The starting design is a nanobody that sits side-on against its target, a methyltransferase from the Terrabacteria group, using framework residues as well as its three CDR loops.

Target, possibly a single domain of the enzyme: MNNKILIRLYIPLIEEEYDIFIPINKRVGTIKQLLEKCISEQNDNGYVLAEDTNLYSKETGKVYDVQLLVKDTDLKNGSRVVLL

Starting nanobody: QVQLVETGGGLVQAGGSLRLSCAASGNTFNIDIMGWYRQAPGKQRELVAAIFSEGKTIYADSVQGRFTISRDNAKNAVYLQMNSLTPEDTAVYFCNAYRRSSVSSPRSDTYWGQGTQVTVSS

Predicted structure:
Amino acid sequence: MNNKILIRLYIPLIEEEYDIFIPINKRVGTIKQLLEKCISEQNDNGYVLAEDTNLYSKETGKVYDVQLLVKDTDLKNGSRVVLL
Amino acid sequence: QVQLVETGGGLVQAGGSLRLSCAASGNTFNIDIMGWYRQAPGKQRELVAAIFSEGKTIYADSVQGRFTISRDNAKNAVYLQMNSLTPEDTAVYFCNAYRRSSVSSPRSDTYWGQGTQVTVSS
């Protein structure tokens, strides 16, 4: 089933980069929350979530609207994304 | 509380240059990342560039090579040198700062300036 895409996620605050699969039928906001939770847990809560972090396209700088489904964005396999 | 004030915006001809400045004041302890974002009318906010306290930088690919972010930690200031400007760079530019949590400041937080208008005419 082709309901996931592979993205490259860079997180500047912890200086880590991940290649991750994300489902296309979920909202961007849901994906962001899950990613932040996983990262916080892996770092013994050293990564403290700020309320107004966003996912940005590395290519264009645009912010991804948390209310859109991933499939309704320009995210695709190989997209480079920054969480900042 | 941190206050961010942007300066240096204005009107410039295509091909021209501008330098934006942003100074942070107030409780500036543990500000880790500073950056520049922009928003054109009717469009979403875009990351332009960010810089860490130790000097590492991030640029959106669309401004790489034309814009340079720099930082003065002693002044808690961040700068954006913008060269080879085009009308597509027209936007309100916002300064941003991120404070990392610590023992003496247990809450991380993000601060925004009010913005400075950059207008690039053909």

Residues are numbered sequentially along each chain, not by an antibody scheme. The binder's framework lies against target Tyr56 and the loop from Lys58 to Val63, with binder Asp61 forming salt bridges to target Lys58 and Arg80. CDR2 covers target Tyr10, Pro12 and Glu15, while CDR1 and CDR3 meet at target Leu13. All structures and outcomes described here are computed predictions of the interface, not measurements. Each variant is made from, and compared with, the working design, the best one so far.

The variant p.Tyr98Phe/p.Ser101Ala underperforms in silico. Binder Phe98 keeps the contact with target Leu13 and adds Ala50, while position 101 still only grazes target Val48. Elsewhere in CDR3, hydrogen bonds from Arg100 to the target's Leu13 backbone and from Thr110 to target Asp52 disappear, which may outweigh the added packing.

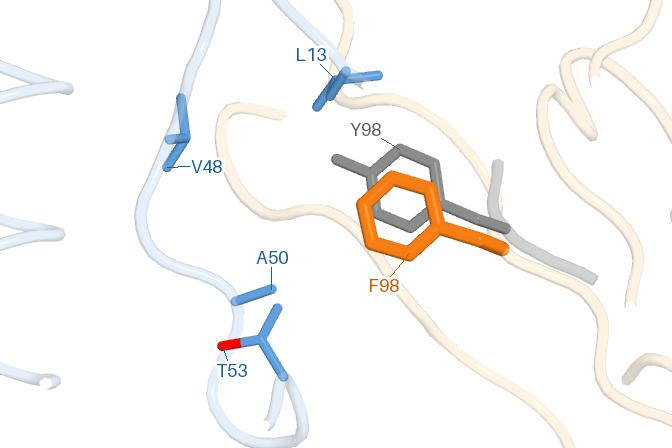
The p.Tyr98Phe site with target Leu13, Val48, Ala50 and Thr53; in close-ups, the old side chain is gray, the new one orange and the target blue. Dashes in these pictures mark polar contacts in a single prediction; a bond that most other predictions lack is treated as absent in the text.

The mutation p.Tyr98Ile is predicted to be beneficial and enters the working design. The tyrosine packs on target Leu13, whereas isoleucine engages Leu84 as well. A compact, branched hydrocarbon plausibly fits these leucines better than a broad aromatic ring.

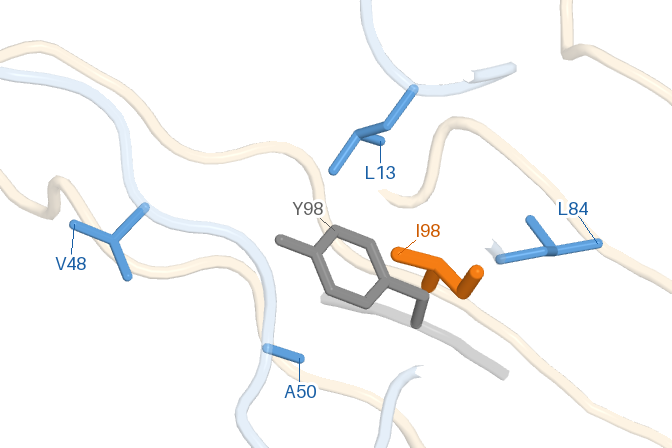
Binder p.Tyr98Ile beside target Leu13, Val48, Ala50 and Leu84.

In CDR1, p.Ile33Val brings a large predicted loss. Isoleucine spans target Pro12 and Leu13, but valine, one carbon shorter, retains only Leu13. Binder Ile58 also slips from Pro12 toward Val82, and binder Ser108 loses its hydrogen bond to the target's Ala50 backbone. The cost may lie in this wider rearrangement.

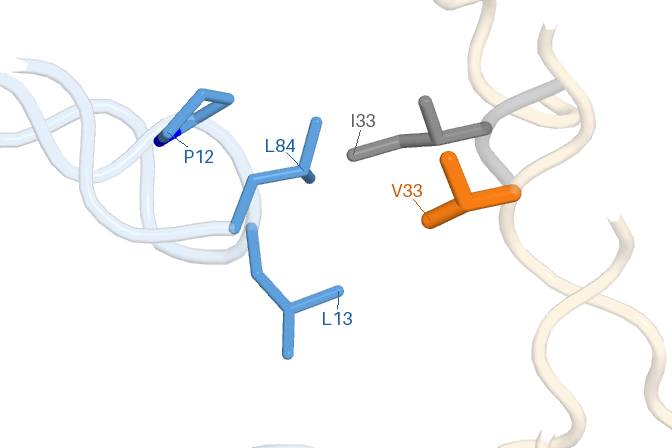
Binder p.Ile33Val with target Pro12, Leu13 and Leu84.

In CDR2, p.Phe52Ser is predicted to be neutral and is not retained. The phenyl ring rests on target Pro12 and Glu15, while serine merely brushes Glu15. New packing by binder Asp32 on Leu13 and Ile58 on Val82 may offset the contacts lost here and nearby.

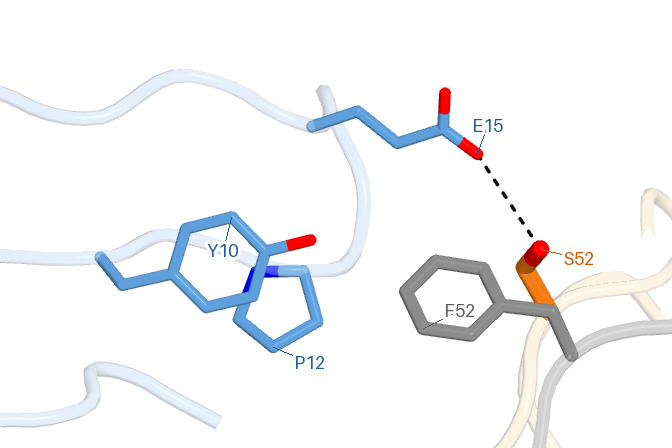
Binder p.Phe52Ser near target Tyr10, Pro12 and Glu15.

The pair p.Lys56Leu/p.Tyr59Leu severely underperforms in silico, and the binder can no longer be placed reliably. In the working design, Lys56 forms a hydrogen bond with target Tyr10 and a salt bridge with Glu15, neither of which a leucine side chain can make. Binder Tyr59 bonds to target Lys58 through its backbone. Losing the lysine is a plausible cause, though the mutations are not tested separately.

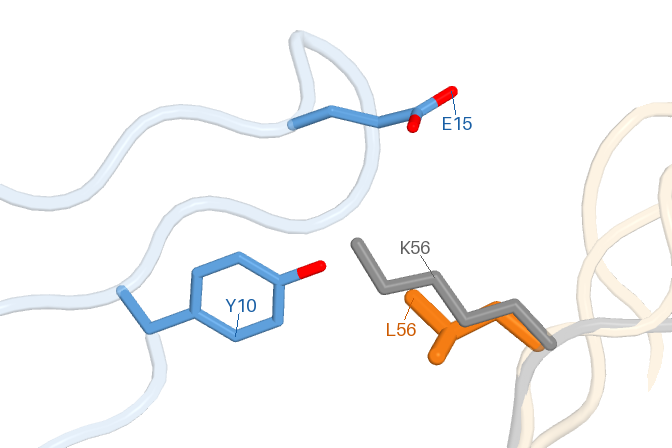
Binder p.Lys56Leu laid onto the earlier design's pose, with target Tyr10 and Glu15.

In CDR3, p.Ser102Leu is predicted to be deleterious. Serine has no stable contact, and leucine only skims target Gly46. Meanwhile, binder Arg107 loses a salt bridge to target Glu51 and Ser108 its bond to the Ala50 backbone, suggesting that the extra bulk disturbs the loop.

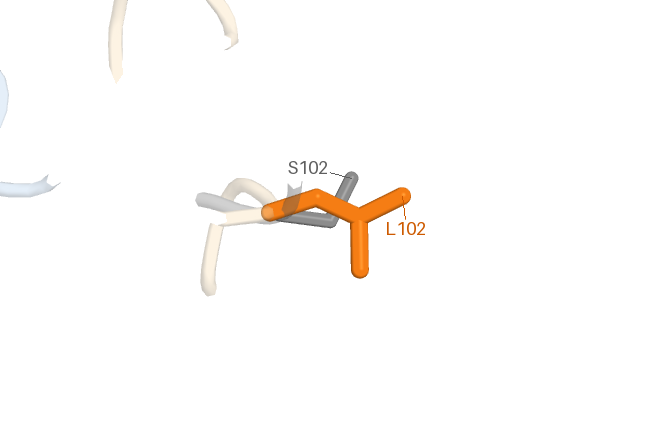
Binder p.Ser102Leu, with no target residue near enough to draw.

Combining mutations as p.Ile31Leu/p.Ile98Tyr gives a large predicted loss. Binder position 31 stays clear of the target, and the restored Tyr98 touches both target Leu13 and Leu84, as isoleucine does. The Ser108 bond to target Ala50 is lost again. The result agrees with a preference for isoleucine at 98, but the contacts do not explain its size, and Leu31 may contribute.

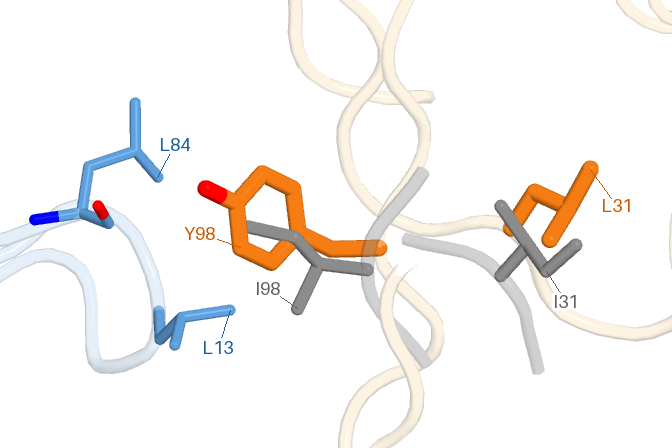
Binder p.Ile98Tyr and p.Ile31Leu with target Leu13 and Leu84.

The variant p.Ile58Pro/p.Pro106Leu is predicted to destabilize the complex greatly, and the binder adopts a different pose. Binder position 58 leaves target Tyr10, Pro12 and Lys58 for Tyr56, while position 106 moves from the fringe of target Gly46 to Val48 to that of Glu17. Adding or removing proline alters the shapes a backbone can take, so either mutation could be responsible.

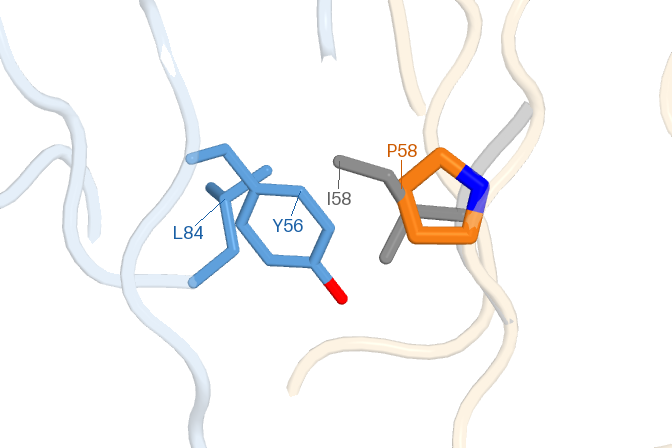
Binder p.Ile58Pro with target Tyr56 and Leu84, the old binder laid onto the new pose.

With p.Phe52Ser/p.Glu54Ser, the binder outperforms in silico, and both mutations join the working design. Binder Glu54 had held a negative charge close to target Glu15; now Ser52 and Ser54 each donate a hydrogen bond to that glutamate. The gain comes despite lost backbone bonds from binder Asp61 and Ser62 to target Glu59. Since p.Phe52Ser alone is neutral, replacing Glu54 probably matters, whether by itself or in concert with Ser52.

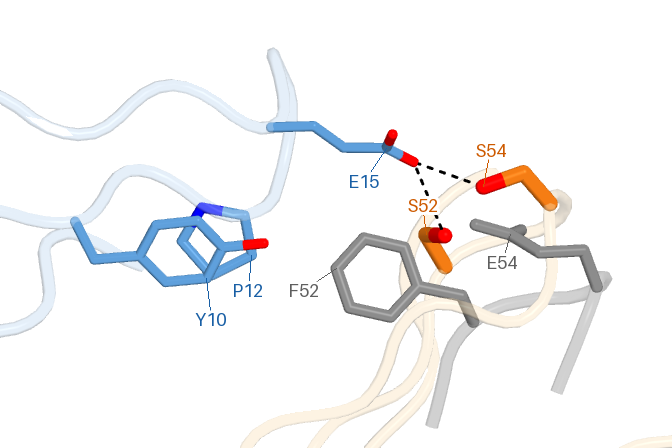
Binder p.Phe52Ser and p.Glu54Ser with target Tyr10, Pro12 and Glu15.

Next, p.Ile58Val yields a predicted gain and is carried forward. Valine keeps the isoleucine's contacts with target Tyr10, Lys58 and Val82, and binder Ala50 now reaches target Leu84. The shorter side chain may let the surfaces settle closer together.

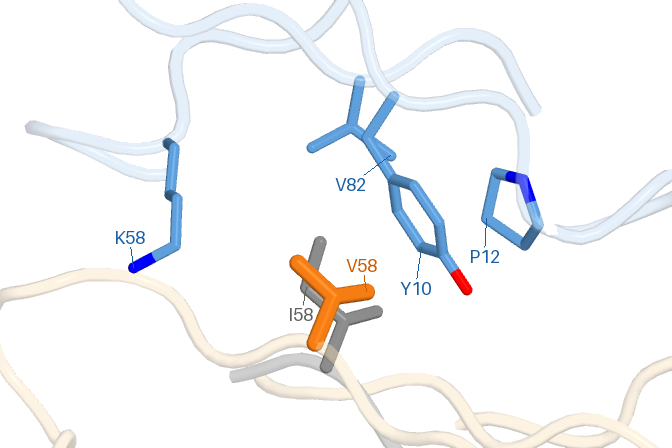
Binder p.Ile58Val among target Tyr10, Pro12, Lys58 and Val82.

The mutation p.Ser53Ile makes no appreciable difference in silico and is left out. Neither side chain engages the target consistently, and a new hydrogen bond from binder Arg100 to target Tyr47 brings no evident benefit.

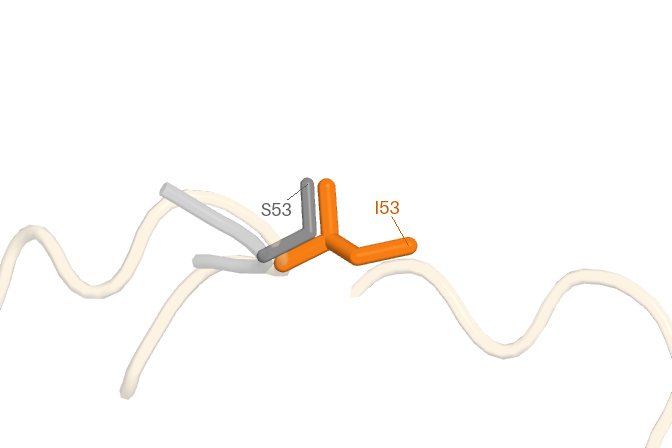
Binder p.Ser53Ile, with no target residue within drawing range.

A predicted loss follows from p.Ile98Trp/p.Arg100His. Binder Trp98 lies against target Leu13 and Thr53 instead of Leu84, while His100 stays on Leu13 but lacks the arginine's hydrogen bond to its backbone. Either the bulky indole or the missing bond could account for the result.

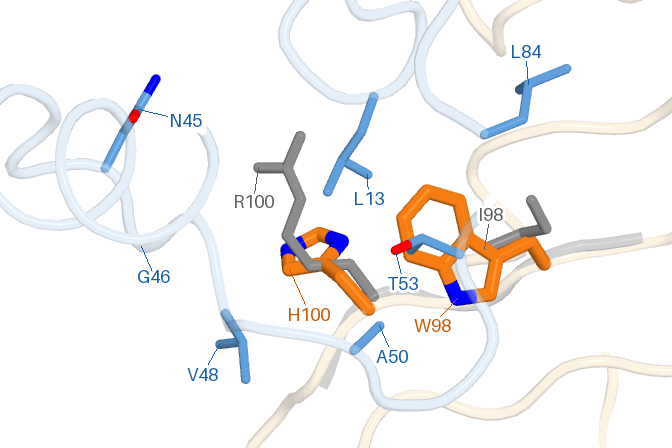
Binder p.Arg100His and p.Ile98Trp with target Leu13, Asn45, Gly46, Val48, Ala50, Thr53 and Leu84.

In CDR1, p.Asp32Glu is predicted to be neutral and is not adopted. Both acids rest on target Leu13, which offers no partner for their charge, so extra length appears to add little. Binder Arg100 gains packing on target Tyr47, without clear effect.

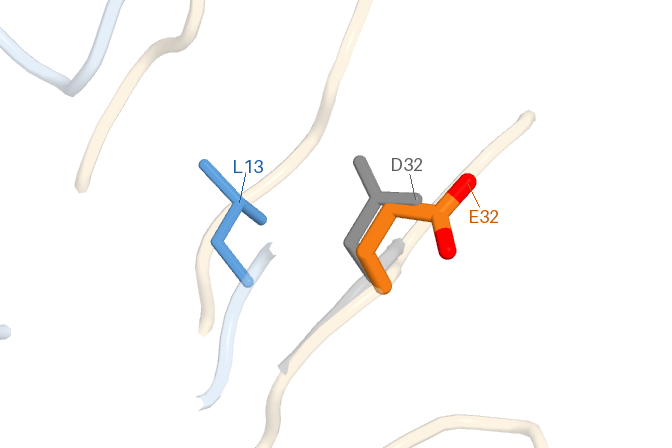
Binder p.Asp32Glu next to target Leu13.

Made in the current working design, p.Ile33Val is predicted to be neutral, and isoleucine stays. This time valine holds both target Pro12 and Leu13. The contrast with its earlier large loss suggests that the remodelled CDR2 lets a shorter side chain cover the same patch: a mutation's effect depends on its surroundings.

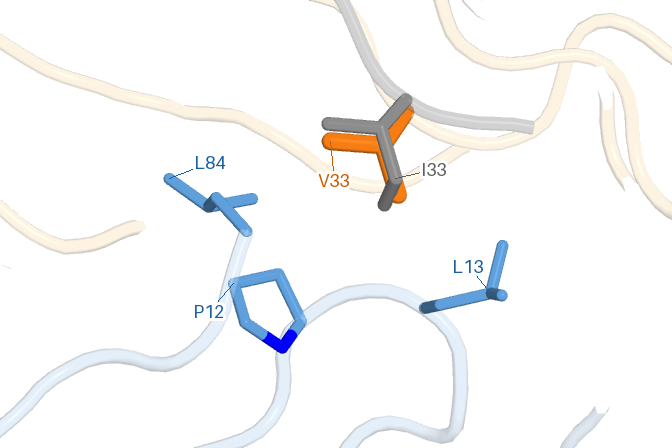
Binder p.Ile33Val in the later design, with target Pro12, Leu13 and Leu84.

The variant p.Ile33Pro/p.Arg100Tyr is predicted to be strongly deleterious. Binder Pro33 still contacts target Pro12 and Leu13, but Tyr100 sits on Leu13 without the hydrogen bond to its backbone. Binder Ile98 also leaves target Leu84, and binder Asp32 approaches the like-charged target Glu15. Proline may distort CDR1, though its share cannot be separated from the tyrosine's.

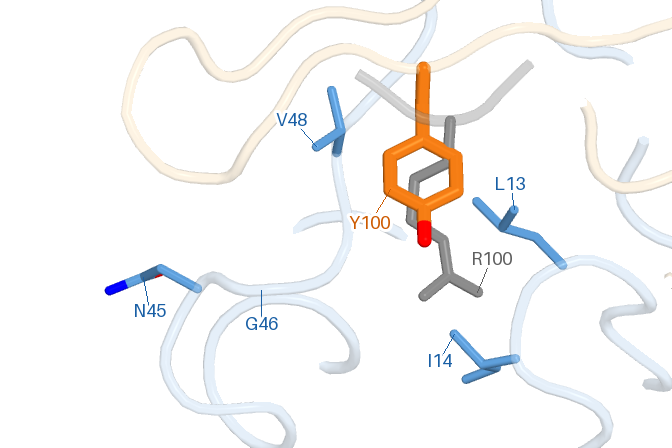
Binder p.Arg100Tyr with target Leu13, Ile14, Asn45, Gly46 and Val48.

In CDR3, p.Ser105Val leaves the prediction essentially unchanged and is set aside. Serine only grazes target Val48, and valine finds no lasting partner, so there seems to be little at stake here.

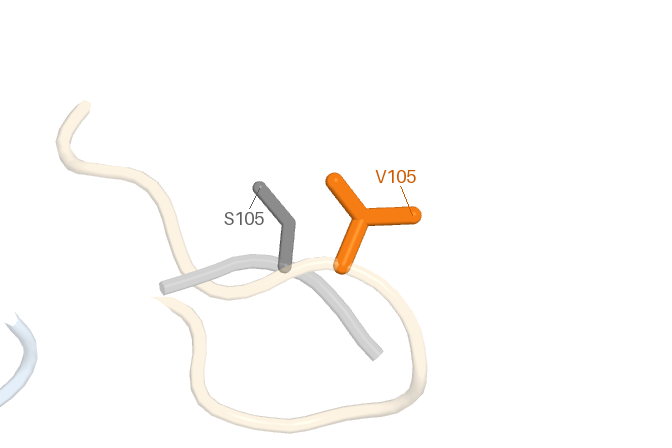
Binder p.Ser105Val, with no target residue close enough to show.

The nearby p.Arg107Lys is predicted to be neutral, and arginine remains. In this design it lightly touches the target loop from Val48 to Glu51, while lysine just reaches Asp52. Such a loose contact probably accepts either basic side chain.

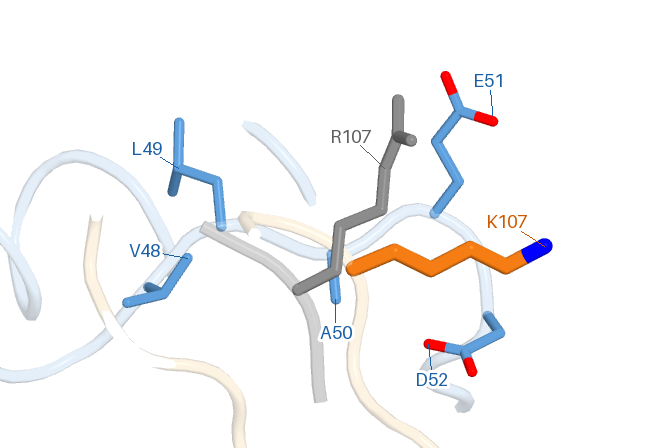
Binder p.Arg107Lys alongside target Val48, Leu49, Ala50, Glu51 and Asp52.

In CDR2, p.Lys56Arg underperforms in silico. Arginine preserves the packing on target Tyr10 and Glu15 and the bond to the Glu15 backbone, and even adds a hydrogen bond to Tyr10. However, binder Ala50 loses target Leu84, and Val58 loses Val82. The larger guanidinium group may prop the neighbouring hydrophobic surfaces apart.

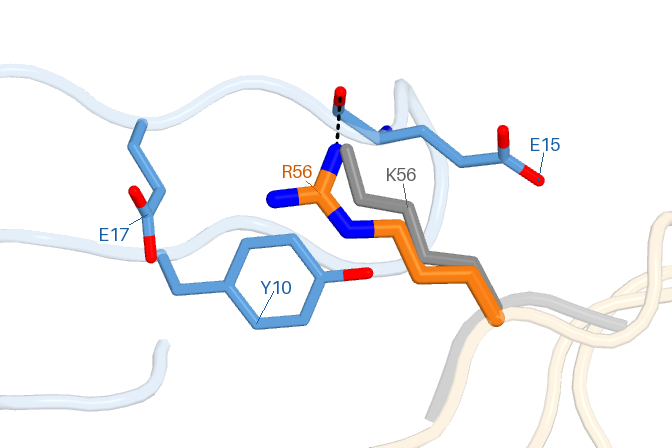
Binder p.Lys56Arg with target Tyr10, Glu15 and Glu17.

The mutation p.Arg100Val is predicted to destabilize the complex. Valine packs on target Leu13 and Val48 but cannot donate a side-chain hydrogen bond to the Leu13 backbone, and binder Ala50 loses target Leu84. This single change isolates the arginine's value, and the bond's absence with histidine, tyrosine and valine alike suggests that it matters.

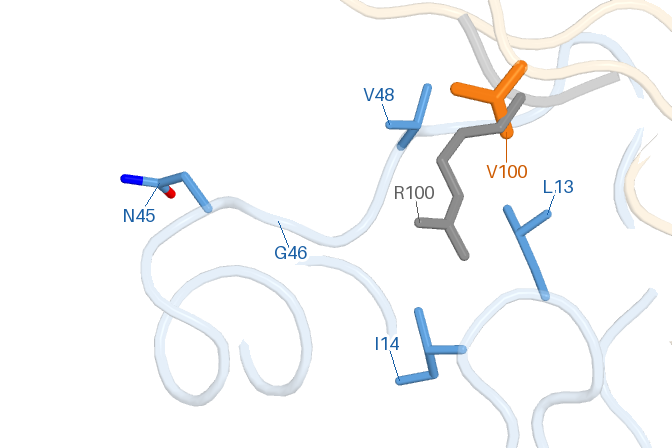
Binder p.Arg100Val with target Leu13, Ile14, Asn45, Gly46 and Val48.

The best design overall is p.Phe52Ser/p.Glu54Ser/p.Ile58Val/p.Tyr98Ile. It far outperforms the starting nanobody in silico, and its interface is modelled with confidence.

Final nanobody: QVQLVETGGGLVQAGGSLRLSCAASGNTFNIDIMGWYRQAPGKQRELVAAISSSGKTVYADSVQGRFTISRDNAKNAVYLQMNSLTPEDTAVYFCNAIRRSSVSSPRSDTYWGQGTQVTVSS

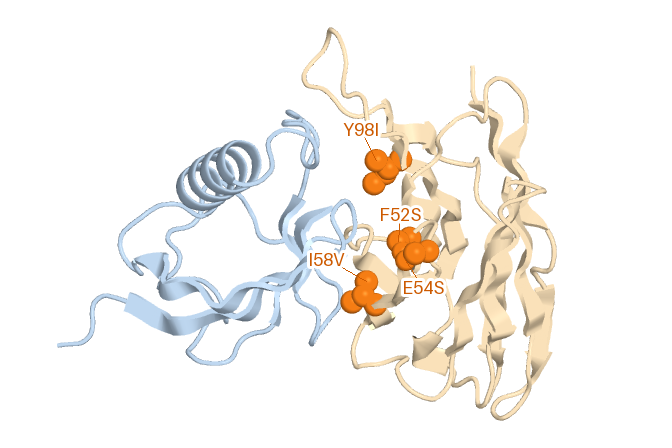
The whole final complex, with the target pale blue, the binder pale orange and the side chains that differ from the start as orange spheres.

Against this target, the predictions favor compact hydrophobic side chains over the surface formed by Tyr10, Pro12, Leu13, Val82 and Leu84. On the binder, that means isoleucine at 98, valine at 58 and isoleucine at 33, where valine serves only in the later design. Around target Glu15 they favor hydrogen-bond donors, namely binder Ser52, Ser54 and Lys56, while Arg100 bonds to the target's Leu13 backbone. Binder Tyr37, Leu47 and Asp61, never varied, carry framework contacts with target Tyr56, Gly61, Lys58 and Arg80. Binder positions 32, 53, 105 and 107 tolerate the substitutions tried without gaining from them.

The predictions disfavor an acid facing target Glu15, replacement of binder Lys56 or Arg100, and leucine at binder position 102. Aromatic rings at 98 and prolines at 33 or 58 also look unfavorable, although much of that evidence comes from paired mutations. Throughout, an added contact is best judged together with the neighbouring contacts it displaces.